Scientist: One helix of the target carries a phenylalanine with charged residues on either side of it, a greasy patch in a polar neighbourhood. The target is cytochrome b561 from Pseudomonadaceae, possibly just one domain of it, and the binder is a nanobody. Both are numbered sequentially along the chains shown, not by an antibody scheme.

Target sequence: MIRFHGQAATHNAGLLIGRLCRHFHHKGSIETMEDGAQVRFDFGQCRMRAVAEHLLLDCQVADEPAGQRMRFVLEDHLLRFARHETLQLEWQAAPLEDDA

Starting nanobody: QVQLVETGGGLVQAGGSLRLSCAASGSLSDLSVMGWFRQAPGKEREFVATIFLVTGSPYYADSVKGRFTISRDNGKNMVYLQMHSLKPEDTAIYYCAAGDVVYPDRESEYDYWGQGTQVTVSS

This is the structural model for those sequences.
Amino acid sequence: MIRFHGQAATHNAGLLIGRLCRHFHHKGSIETMEDGAQVRFDFGQCRMRAVAEHLLLDCQVADEPAGQRMRFVLEDHLLRFARHETLQLEWQAAPLEDDA
Amino acid sequence: QVQLVETGGGLVQAGGSLRLSCAASGSLSDLSVMGWFRQAPGKEREFVATIFLVTGSPYYADSVKGRFTISRDNGKNMVYLQMHSLKPEDTAIYYCAAGDVVYPDRESEYDYWGQGTQVTVSS
Repeated sequence: MIRFHGQAATHNAGLLIGRLCRHFHHKGSIETMEDGAQVRFDFGQCRMRAVAEHLLLDCQVADEPAGQRMRFVLEDHLLRFARHETLQLEWQAAPLEDDA
Repeated sequence: QVQLVETGGGLVQAGGSLRLSCAASGSLSDLSVMGWFRQAPGKEREFVATIFLVTGSPYYADSVKGRFTISRDNGKNMVYLQMHSLKPEDTAIYYCAAGDVVYPDRESEYDYWGQGTQVTVSS
């Protein structure tokens, strides 16, 4: 399991989460929550939250290739759904654990 | 509606190179990728490579990594597959495809398909 975070400054986080949920309805499992939603695919999951002026993404994936897929899919869809807003997604990978 | 047209197929000797082109017409705004599948005689169609249209990020099948390069022009309407170090097992009909994907290597994720172009690699 690999965990990593994403964030973007936006006034429209709730709208973007809603658009993602409607779009991914037929491609993965969607669970709505008070502060956002969680999408689950075969290769991993992403918890999406609207917090203040930010969209926050918390992703868990099986391995690094799955992480690359998750980032590509999320970037593509969020950037297209932002319409008149220029989103900049910033990713923070979790440090690799030592094998002590 | 989107229409895809492949060009660039042909006959080449093993170790040689070819460049395939795919021209798209219509609106690509609802699509995440354009890419390539191939089908050898008597086999199922298999994924080759795809490129994400917003980011330009490429994604390859393991069998072609390091030998094939997918790219696109500055516009959104042309995608290229540069093939190097071709092998006889690369012989197939190559299809351009486009879709809005979560699983870029799954054929069922792609809604639009070209007619295909033949690539034949002789030993």

That phenylalanine is Phe72. What surrounds it in the starting complex?

Colleague: Two residues of the binder's CDR2, Phe52 and Ser57, lie against it. Nearby, binder Val54 covers target Leu79 and Arg80, and binder Tyr59 hydrogen-bonds to target Arg69. CDR3 does the more polar work. Binder Asp100 hydrogen-bonds to target His23 and His77 and forms a salt bridge with Arg80, though target Asp76, of like charge, is close. Binder Val102 sits among target Phe24, Lys27, Phe41 and Phe43, Tyr103 hydrogen-bonds to the backbone of Asp42, Pro104 touches Arg69, and Arg106 and Glu109 pair with Asp42 and Lys27.

Scientist: And how firm is all this?

Colleague: Structures and binding effects alike are computed, the latter from how a structure prediction model scores the interface; nothing here is measured.

Scientist: The first candidate carries Ser57→His in CDR2 and Pro104→Trp in CDR3. How does it fare?

Colleague: It comes out plainly ahead in the prediction and becomes the baseline. His57 stays against Phe72 and adds a hydrogen bond to target Glu75. Trp104 keeps Arg69 and reaches Phe72 and Val73, so the likely gain is more aromatic surface over the greasy patch plus a new polar contact. The two mutations arrive together, so neither can claim the credit.

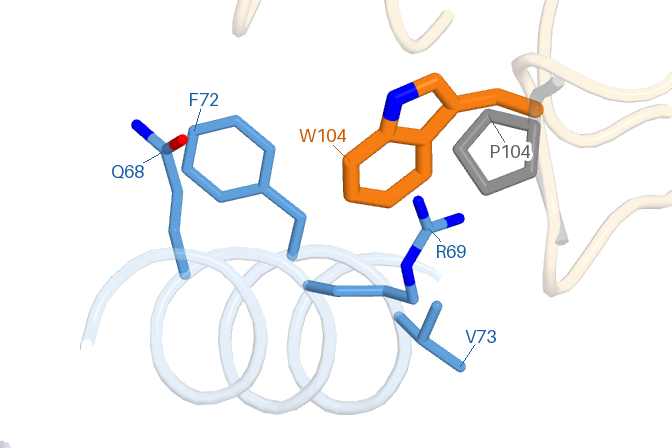
Close-up of Pro104→Trp, with the old side chain in gray, the new one in orange and target residues Gln68, Arg69, Phe72 and Val73 in blue. In every panel, a dashed line is a polar contact in that particular model; the text counts only contacts that most of the models share.

Scientist: Next is Tyr103→Phe in CDR3, which removes only a hydroxyl.

Colleague: That is predicted to diminish binding by a large margin, so the baseline stays. Tyr103 hydrogen-bonds to the backbone of target Asp42 and rests against Asp42 and Phe43. Phe103 keeps the ring contacts and adds Arg69, but it cannot make that hydrogen bond. The lost hydroxyl is the probable reason, though His57 also loses its bond to Glu75 in this model.

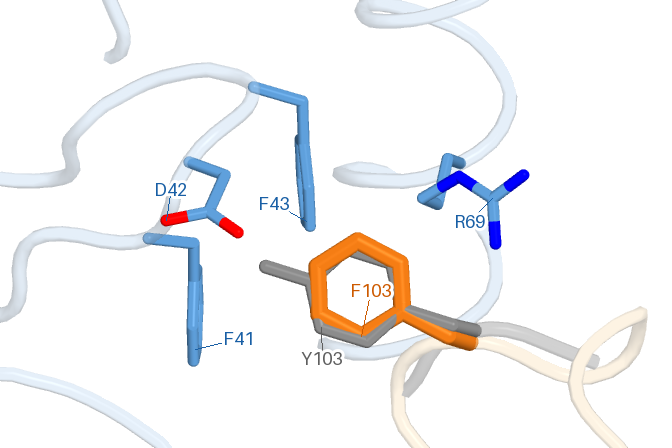
Close-up of Tyr103→Phe with target residues Phe41, Asp42, Phe43 and Arg69.

Scientist: Then Leu31→Thr, in CDR1.

Colleague: By the model, this candidate is less likely to bind, and it is not carried forward. Leu31 only grazes target Arg80, and so does Thr31. Binder Asp100 even gains contact with His23. The contacts don't account for the drop.

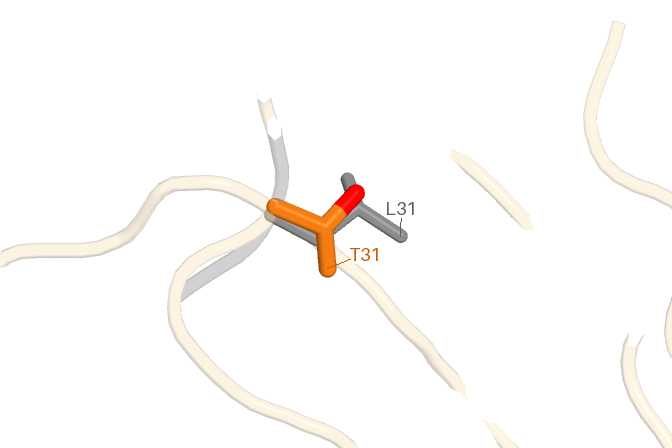
Close-up of Leu31→Thr, where no target residue is close enough to be drawn.

Scientist: The following candidate pairs Pro58→Tyr in CDR2 with Ser108→Glu in CDR3.

Colleague: It is predicted to boost binding strongly, and it becomes the new baseline. The contacts say little about why. Residue 58 is at the fringe of Phe72 both as proline and as tyrosine, and residue 108 has no lasting contact with the target in either form. The gain belongs to the pair, with its cause open.

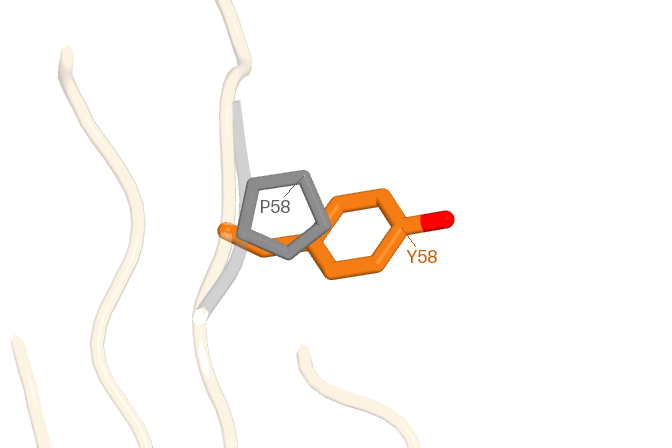
Close-up of Pro58→Tyr, where no target residue is close enough to be drawn.

Scientist: Now Asp100→Tyr, in the middle of that polar cluster.

Colleague: Predicted to be very damaging; the baseline is unchanged. Asp100 gives up its hydrogen bonds to His23 and His77, its salt bridge with Arg80 and a backbone hydrogen bond to Lys27. Tyr100 lies against His23, His77 and Phe81 instead. The backbones of binder Ser29 and Leu31 gain hydrogen bonds to Arg80, but that doesn't rescue the score. Presumably an uncharged ring cannot replace an acid beside these basic residues.

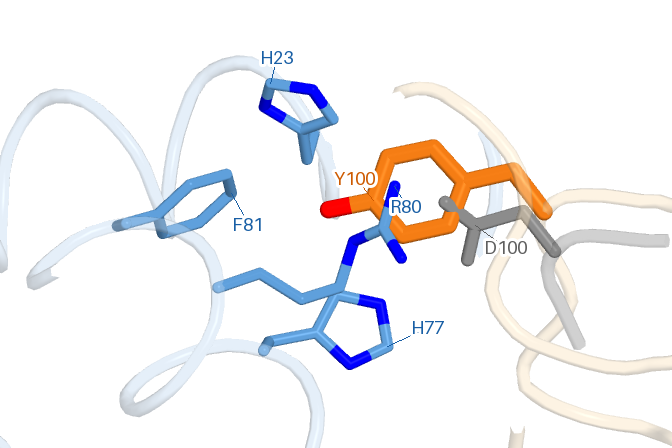
Close-up of Asp100→Tyr with target residues His23, His77, Arg80 and Phe81.

Scientist: Trp104→Gln tests the CDR3 tryptophan by itself.

Colleague: This one falls far behind in the prediction, and Trp104 stays. In the baseline the tryptophan covers Arg69 and Phe72. Gln104 hydrogen-bonds to Arg69 but leaves Phe72, and although binder Tyr59 moves onto both residues, that isn't enough. The likely reason is that a polar side chain offers Phe72 little of what an aromatic one does.

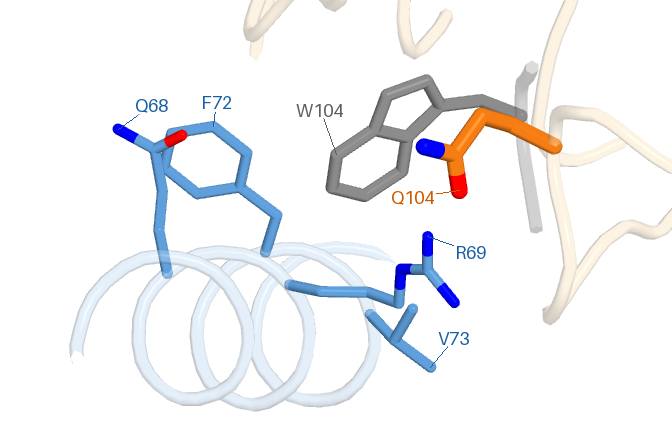
Close-up of Trp104→Gln with target residues Gln68, Arg69, Phe72 and Val73.

Scientist: Asp30→Glu in CDR1 comes with Glu109→Ala in CDR3.

Colleague: The pair is less likely to bind, by the model, and the baseline holds. Residue 30 stays at the margin of Arg80, as aspartate or as glutamate. Glu109 has a salt bridge with target Lys27, and Ala109 has nothing to offer it. Losing that charge pair is a reasonable suspect, but no candidate separates the two mutations.

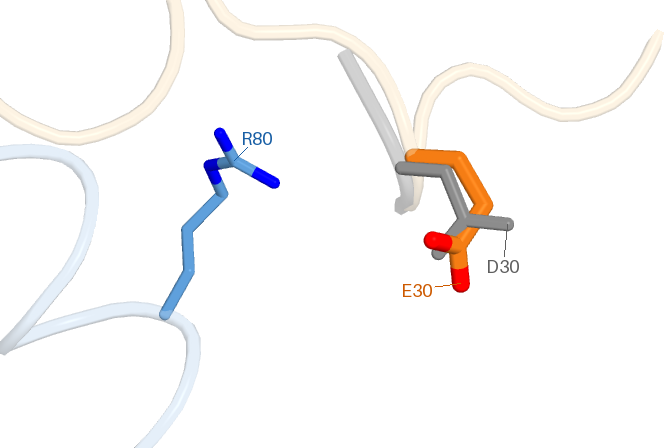
Close-up of Asp30→Glu with target residue Arg80.

Scientist: What about Ser32→Leu, also in CDR1?

Colleague: It is predicted to be strongly damaging, so Ser32 remains. The serine sits lightly beside Asp76 and Arg80, while Leu32 presses against His77 and Arg80. Binder Thr55 and His57 also pick up contacts with Asp76 and Glu75, so the count of contacts rises while the prediction worsens. One plausible reading is that a greasy side chain is poorly matched to such a polar, charged spot.

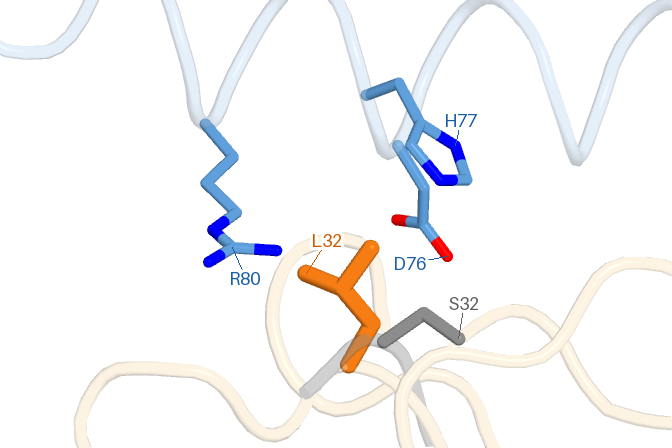
Close-up of Ser32→Leu with target residues Asp76, His77 and Arg80.

Scientist: Position 100 again, this time Asp100→Leu.

Colleague: Far behind in the prediction, so the aspartate is retained. Leu100 keeps the backbone hydrogen bond to Lys27 and some contact with His23, but the hydrogen bonds to both histidines and the salt bridge with Arg80 are gone. As with tyrosine, the missing negative charge is the likeliest cause.

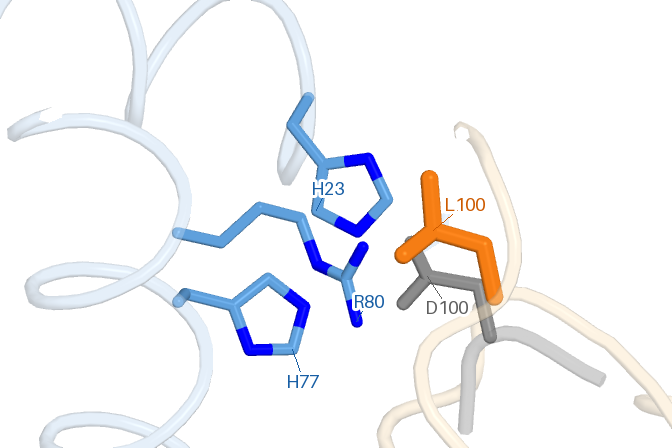
Close-up of Asp100→Leu with target residues His23, His77 and Arg80.

Scientist: A double mutation in CDR3 follows: Val102→Trp and Tyr103→Trp.

Colleague: The model expects a large loss of binding, and the baseline stands. Trp102 keeps the valine's neighbours, Phe24, Lys27, Phe41, Phe43 and Val73, and adds Gly28. Trp103 still hydrogen-bonds to the side chain of Asp42 but no longer to its backbone. That lost bond may contribute, as may the bulk at 102; the pair doesn't say which matters more.

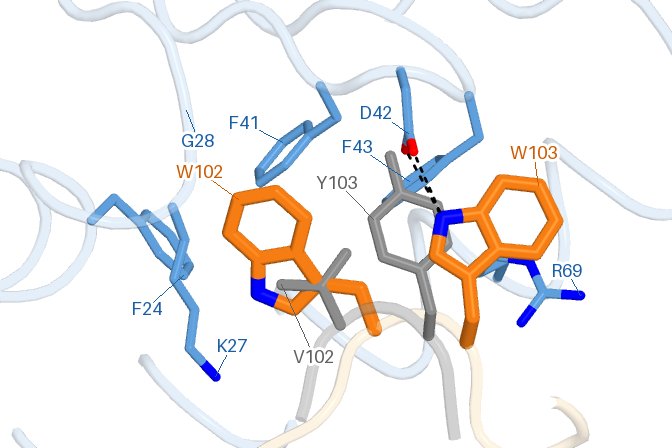
Close-up of Val102→Trp and Tyr103→Trp with target residues Phe24, Lys27, Gly28, Phe41, Asp42, Phe43 and Arg69.

Scientist: Further along CDR3, Asp105→Asn and Arg106→Glu together.

Colleague: Together they are predicted to be highly damaging, and neither is kept. Asp105 forms a salt bridge with target Arg69, which Asn105 reduces to a hydrogen bond. Arg106 is only loosely near Asp42 in this baseline, and Glu106 makes no lasting contact. The charge changes suit the target's Arg69 and Asp42 less well, which probably matters, but the shares can't be divided.

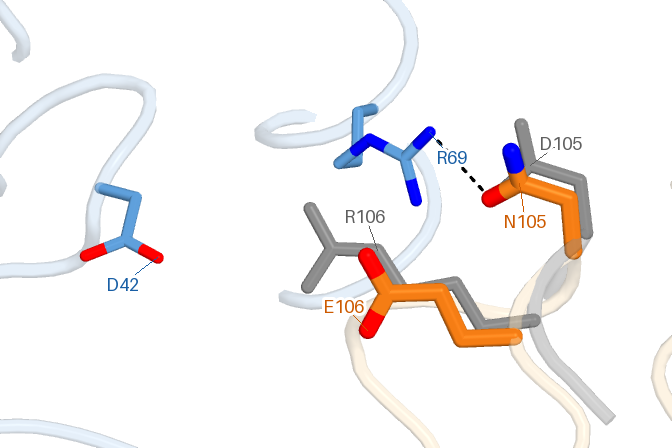
Close-up of Asp105→Asn and Arg106→Glu with target residues Asp42 and Arg69.

Scientist: Asp30→Ala in CDR1 and Thr55→Ala in CDR2?

Colleague: That candidate comes out far behind, leaving the baseline as it was. Residue 30 hovers near Arg80 before and after. Thr55 rests against target Glu75, whereas Ala55 has only faint contact with Asp76 and Leu79. The smaller side chain at 55 could explain part of the loss, but Ala30 also removes a negative charge near an arginine, and the two are not tested apart.

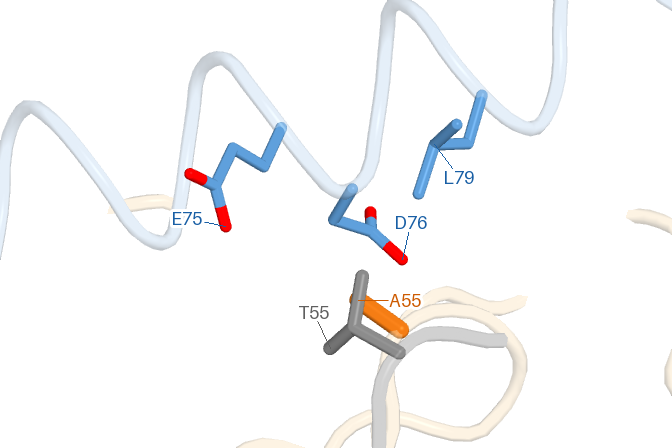
Close-up of Thr55→Ala with target residues Glu75, Asp76 and Leu79.

Scientist: Tyr59→Val, in CDR2, is a single mutation.

Colleague: It is predicted to be plainly advantageous and becomes the baseline. Tyr59 has lost its original hydrogen bond to Arg69 by this stage and lies against target Gln68. Val59 lies against Phe72 instead. A compact greasy side chain probably suits that phenylalanine better than the tyrosine suits the glutamine.

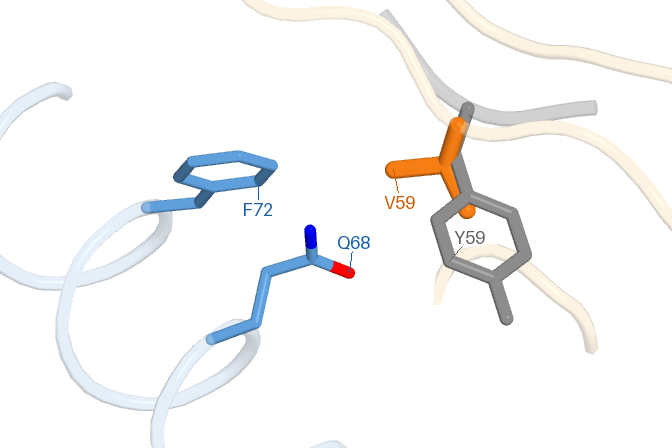
Close-up of Tyr59→Val with target residues Gln68 and Phe72.

Scientist: Back to CDR3, with Val102→Leu and Tyr103→Arg.

Colleague: Less likely to bind than the baseline, by the model, so both are dropped. Leu102 keeps most of the valine's contacts but loses Phe24. Arg103 gains a salt bridge with Asp42, yet gives up the tyrosine's hydrogen bonds and sits near Arg69, which has the same charge. That repulsion may offset the new pairing, though the two mutations remain entangled.

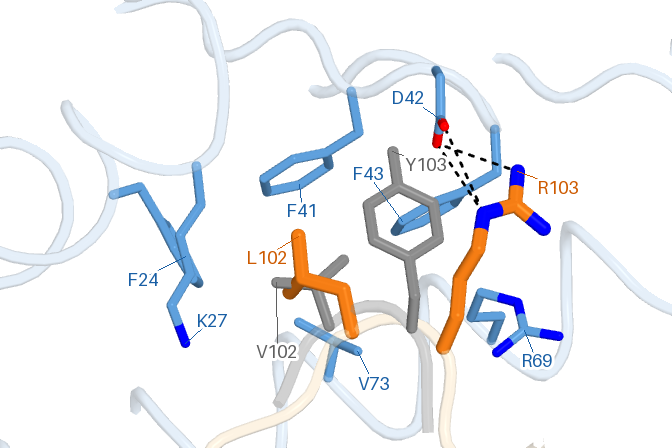
Close-up of Val102→Leu and Tyr103→Arg with target residues Phe24, Lys27, Phe41, Asp42, Phe43, Arg69 and Val73.

Scientist: Phe52→Arg puts a positive charge in CDR2, close to Asp76.

Colleague: It is predicted to diminish binding severely, and Phe52 is kept. Arg52 does form a salt bridge with Asp76 and still touches Phe72. Even so, Thr55 loses Glu75 and Tyr103 loses Arg69. The new charge pair apparently doesn't repay the loss of an aromatic ring against Phe72.

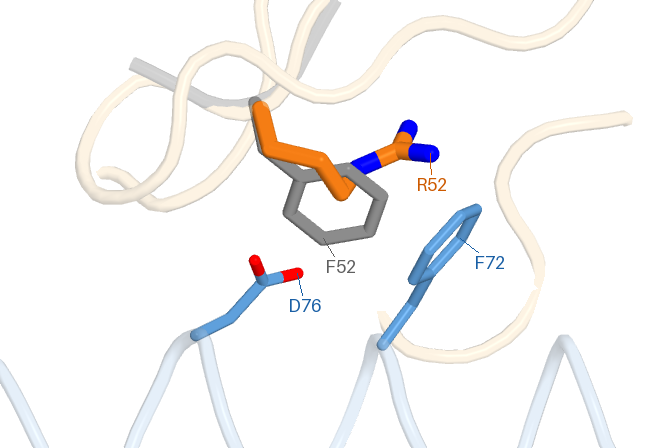
Close-up of Phe52→Arg with target residues Phe72 and Asp76.

Scientist: Ser29→Gly, in CDR1?

Colleague: Predicted to be tolerated: binding is about the same, and the baseline is left in place. Residue 29 has only marginal contact with Arg80 in both forms, so little is at stake in the side chain. The backbone of Asp30 gains a hydrogen bond to Arg80, with no visible benefit.

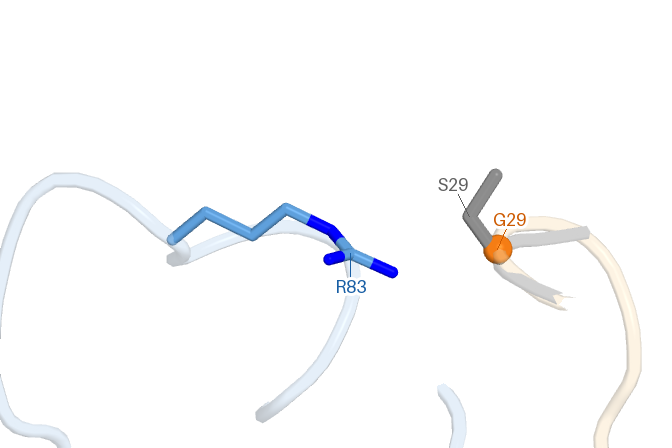
Close-up of Ser29→Gly with target residue Arg83.

Scientist: And Val54→Met, in CDR2?

Colleague: Also tolerated in the prediction, level with the baseline, which doesn't change. Met54 covers Leu79 and Arg80 just as Val54 does. Both side chains are nonpolar, which probably explains why the swap is neutral.

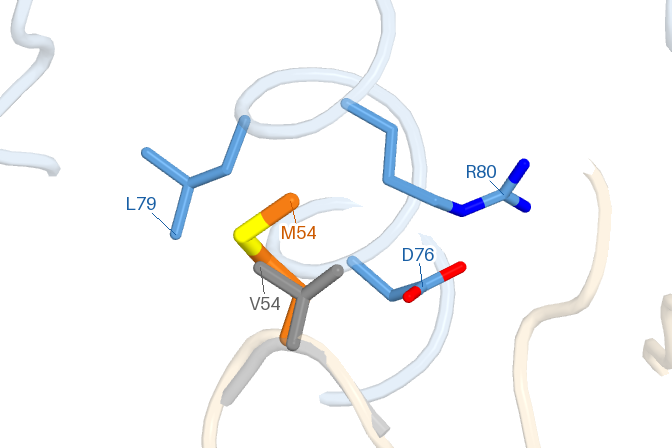
Close-up of Val54→Met with target residues Asp76, Leu79 and Arg80.

Scientist: So which design is the overall best?

Colleague: The one that took on Tyr59→Val, which also carries Ser57→His, Pro58→Tyr, Pro104→Trp and Ser108→Glu. It is predicted to bind far better than the starting nanobody, and its modelled interface is confident. Whether it really binds is unknown.

Best design: QVQLVETGGGLVQAGGSLRLSCAASGSLSDLSVMGWFRQAPGKEREFVATIFLVTGHYVYADSVKGRFTISRDNGKNMVYLQMHSLKPEDTAIYYCAAGDVVYWDREEEYDYWGQGTQVTVSS

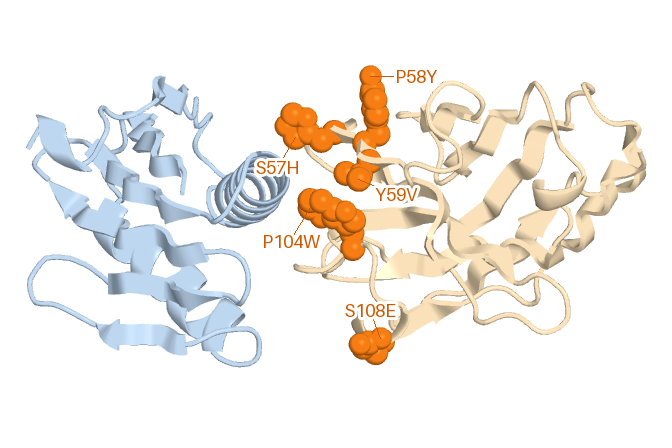
The whole final complex, with the target in pale blue, the binder in pale orange and the side chains that differ from the start as orange spheres.

Scientist: What does this target want from a binder, then?

Colleague: The predictions favor greasy side chains around Phe72: an aromatic at 52 and at 104, where arginine and glutamine respectively do badly, and valine rather than tyrosine at 59. Position 54 needs something nonpolar over Leu79 and Arg80, and valine or methionine serves.

Scientist: And the polar side?

Colleague: Position 100 calls for an acid facing His23, His77 and Arg80, since both uncharged replacements fail in the model. Position 103 wants tyrosine, ring and hydroxyl together, at Asp42; phenylalanine shows that cleanly, while tryptophan and arginine were tried only alongside changes at 102. Valine is the safe choice at 102 for the same reason. Acids at 105 and 109, facing Arg69 and Lys27, arginine at 106 and threonine at 55 look worth keeping, but each was tested only in a pair.

Scientist: What should a designer avoid?

Colleague: Leucine at 32, where extra contact comes with a much poorer prediction, and any trade of Asp100's charge for greasy surface. Leu31 is better left alone, though the contacts don't say why, while 29 accepts serine or glycine. Histidine at 57 and the Tyr58 and Glu108 pair are favored too, but their separate contributions are unresolved. The broad lesson is to match each spot's character, greasy over Phe72 and charged where the target is charged, rather than to add contacts for their own sake.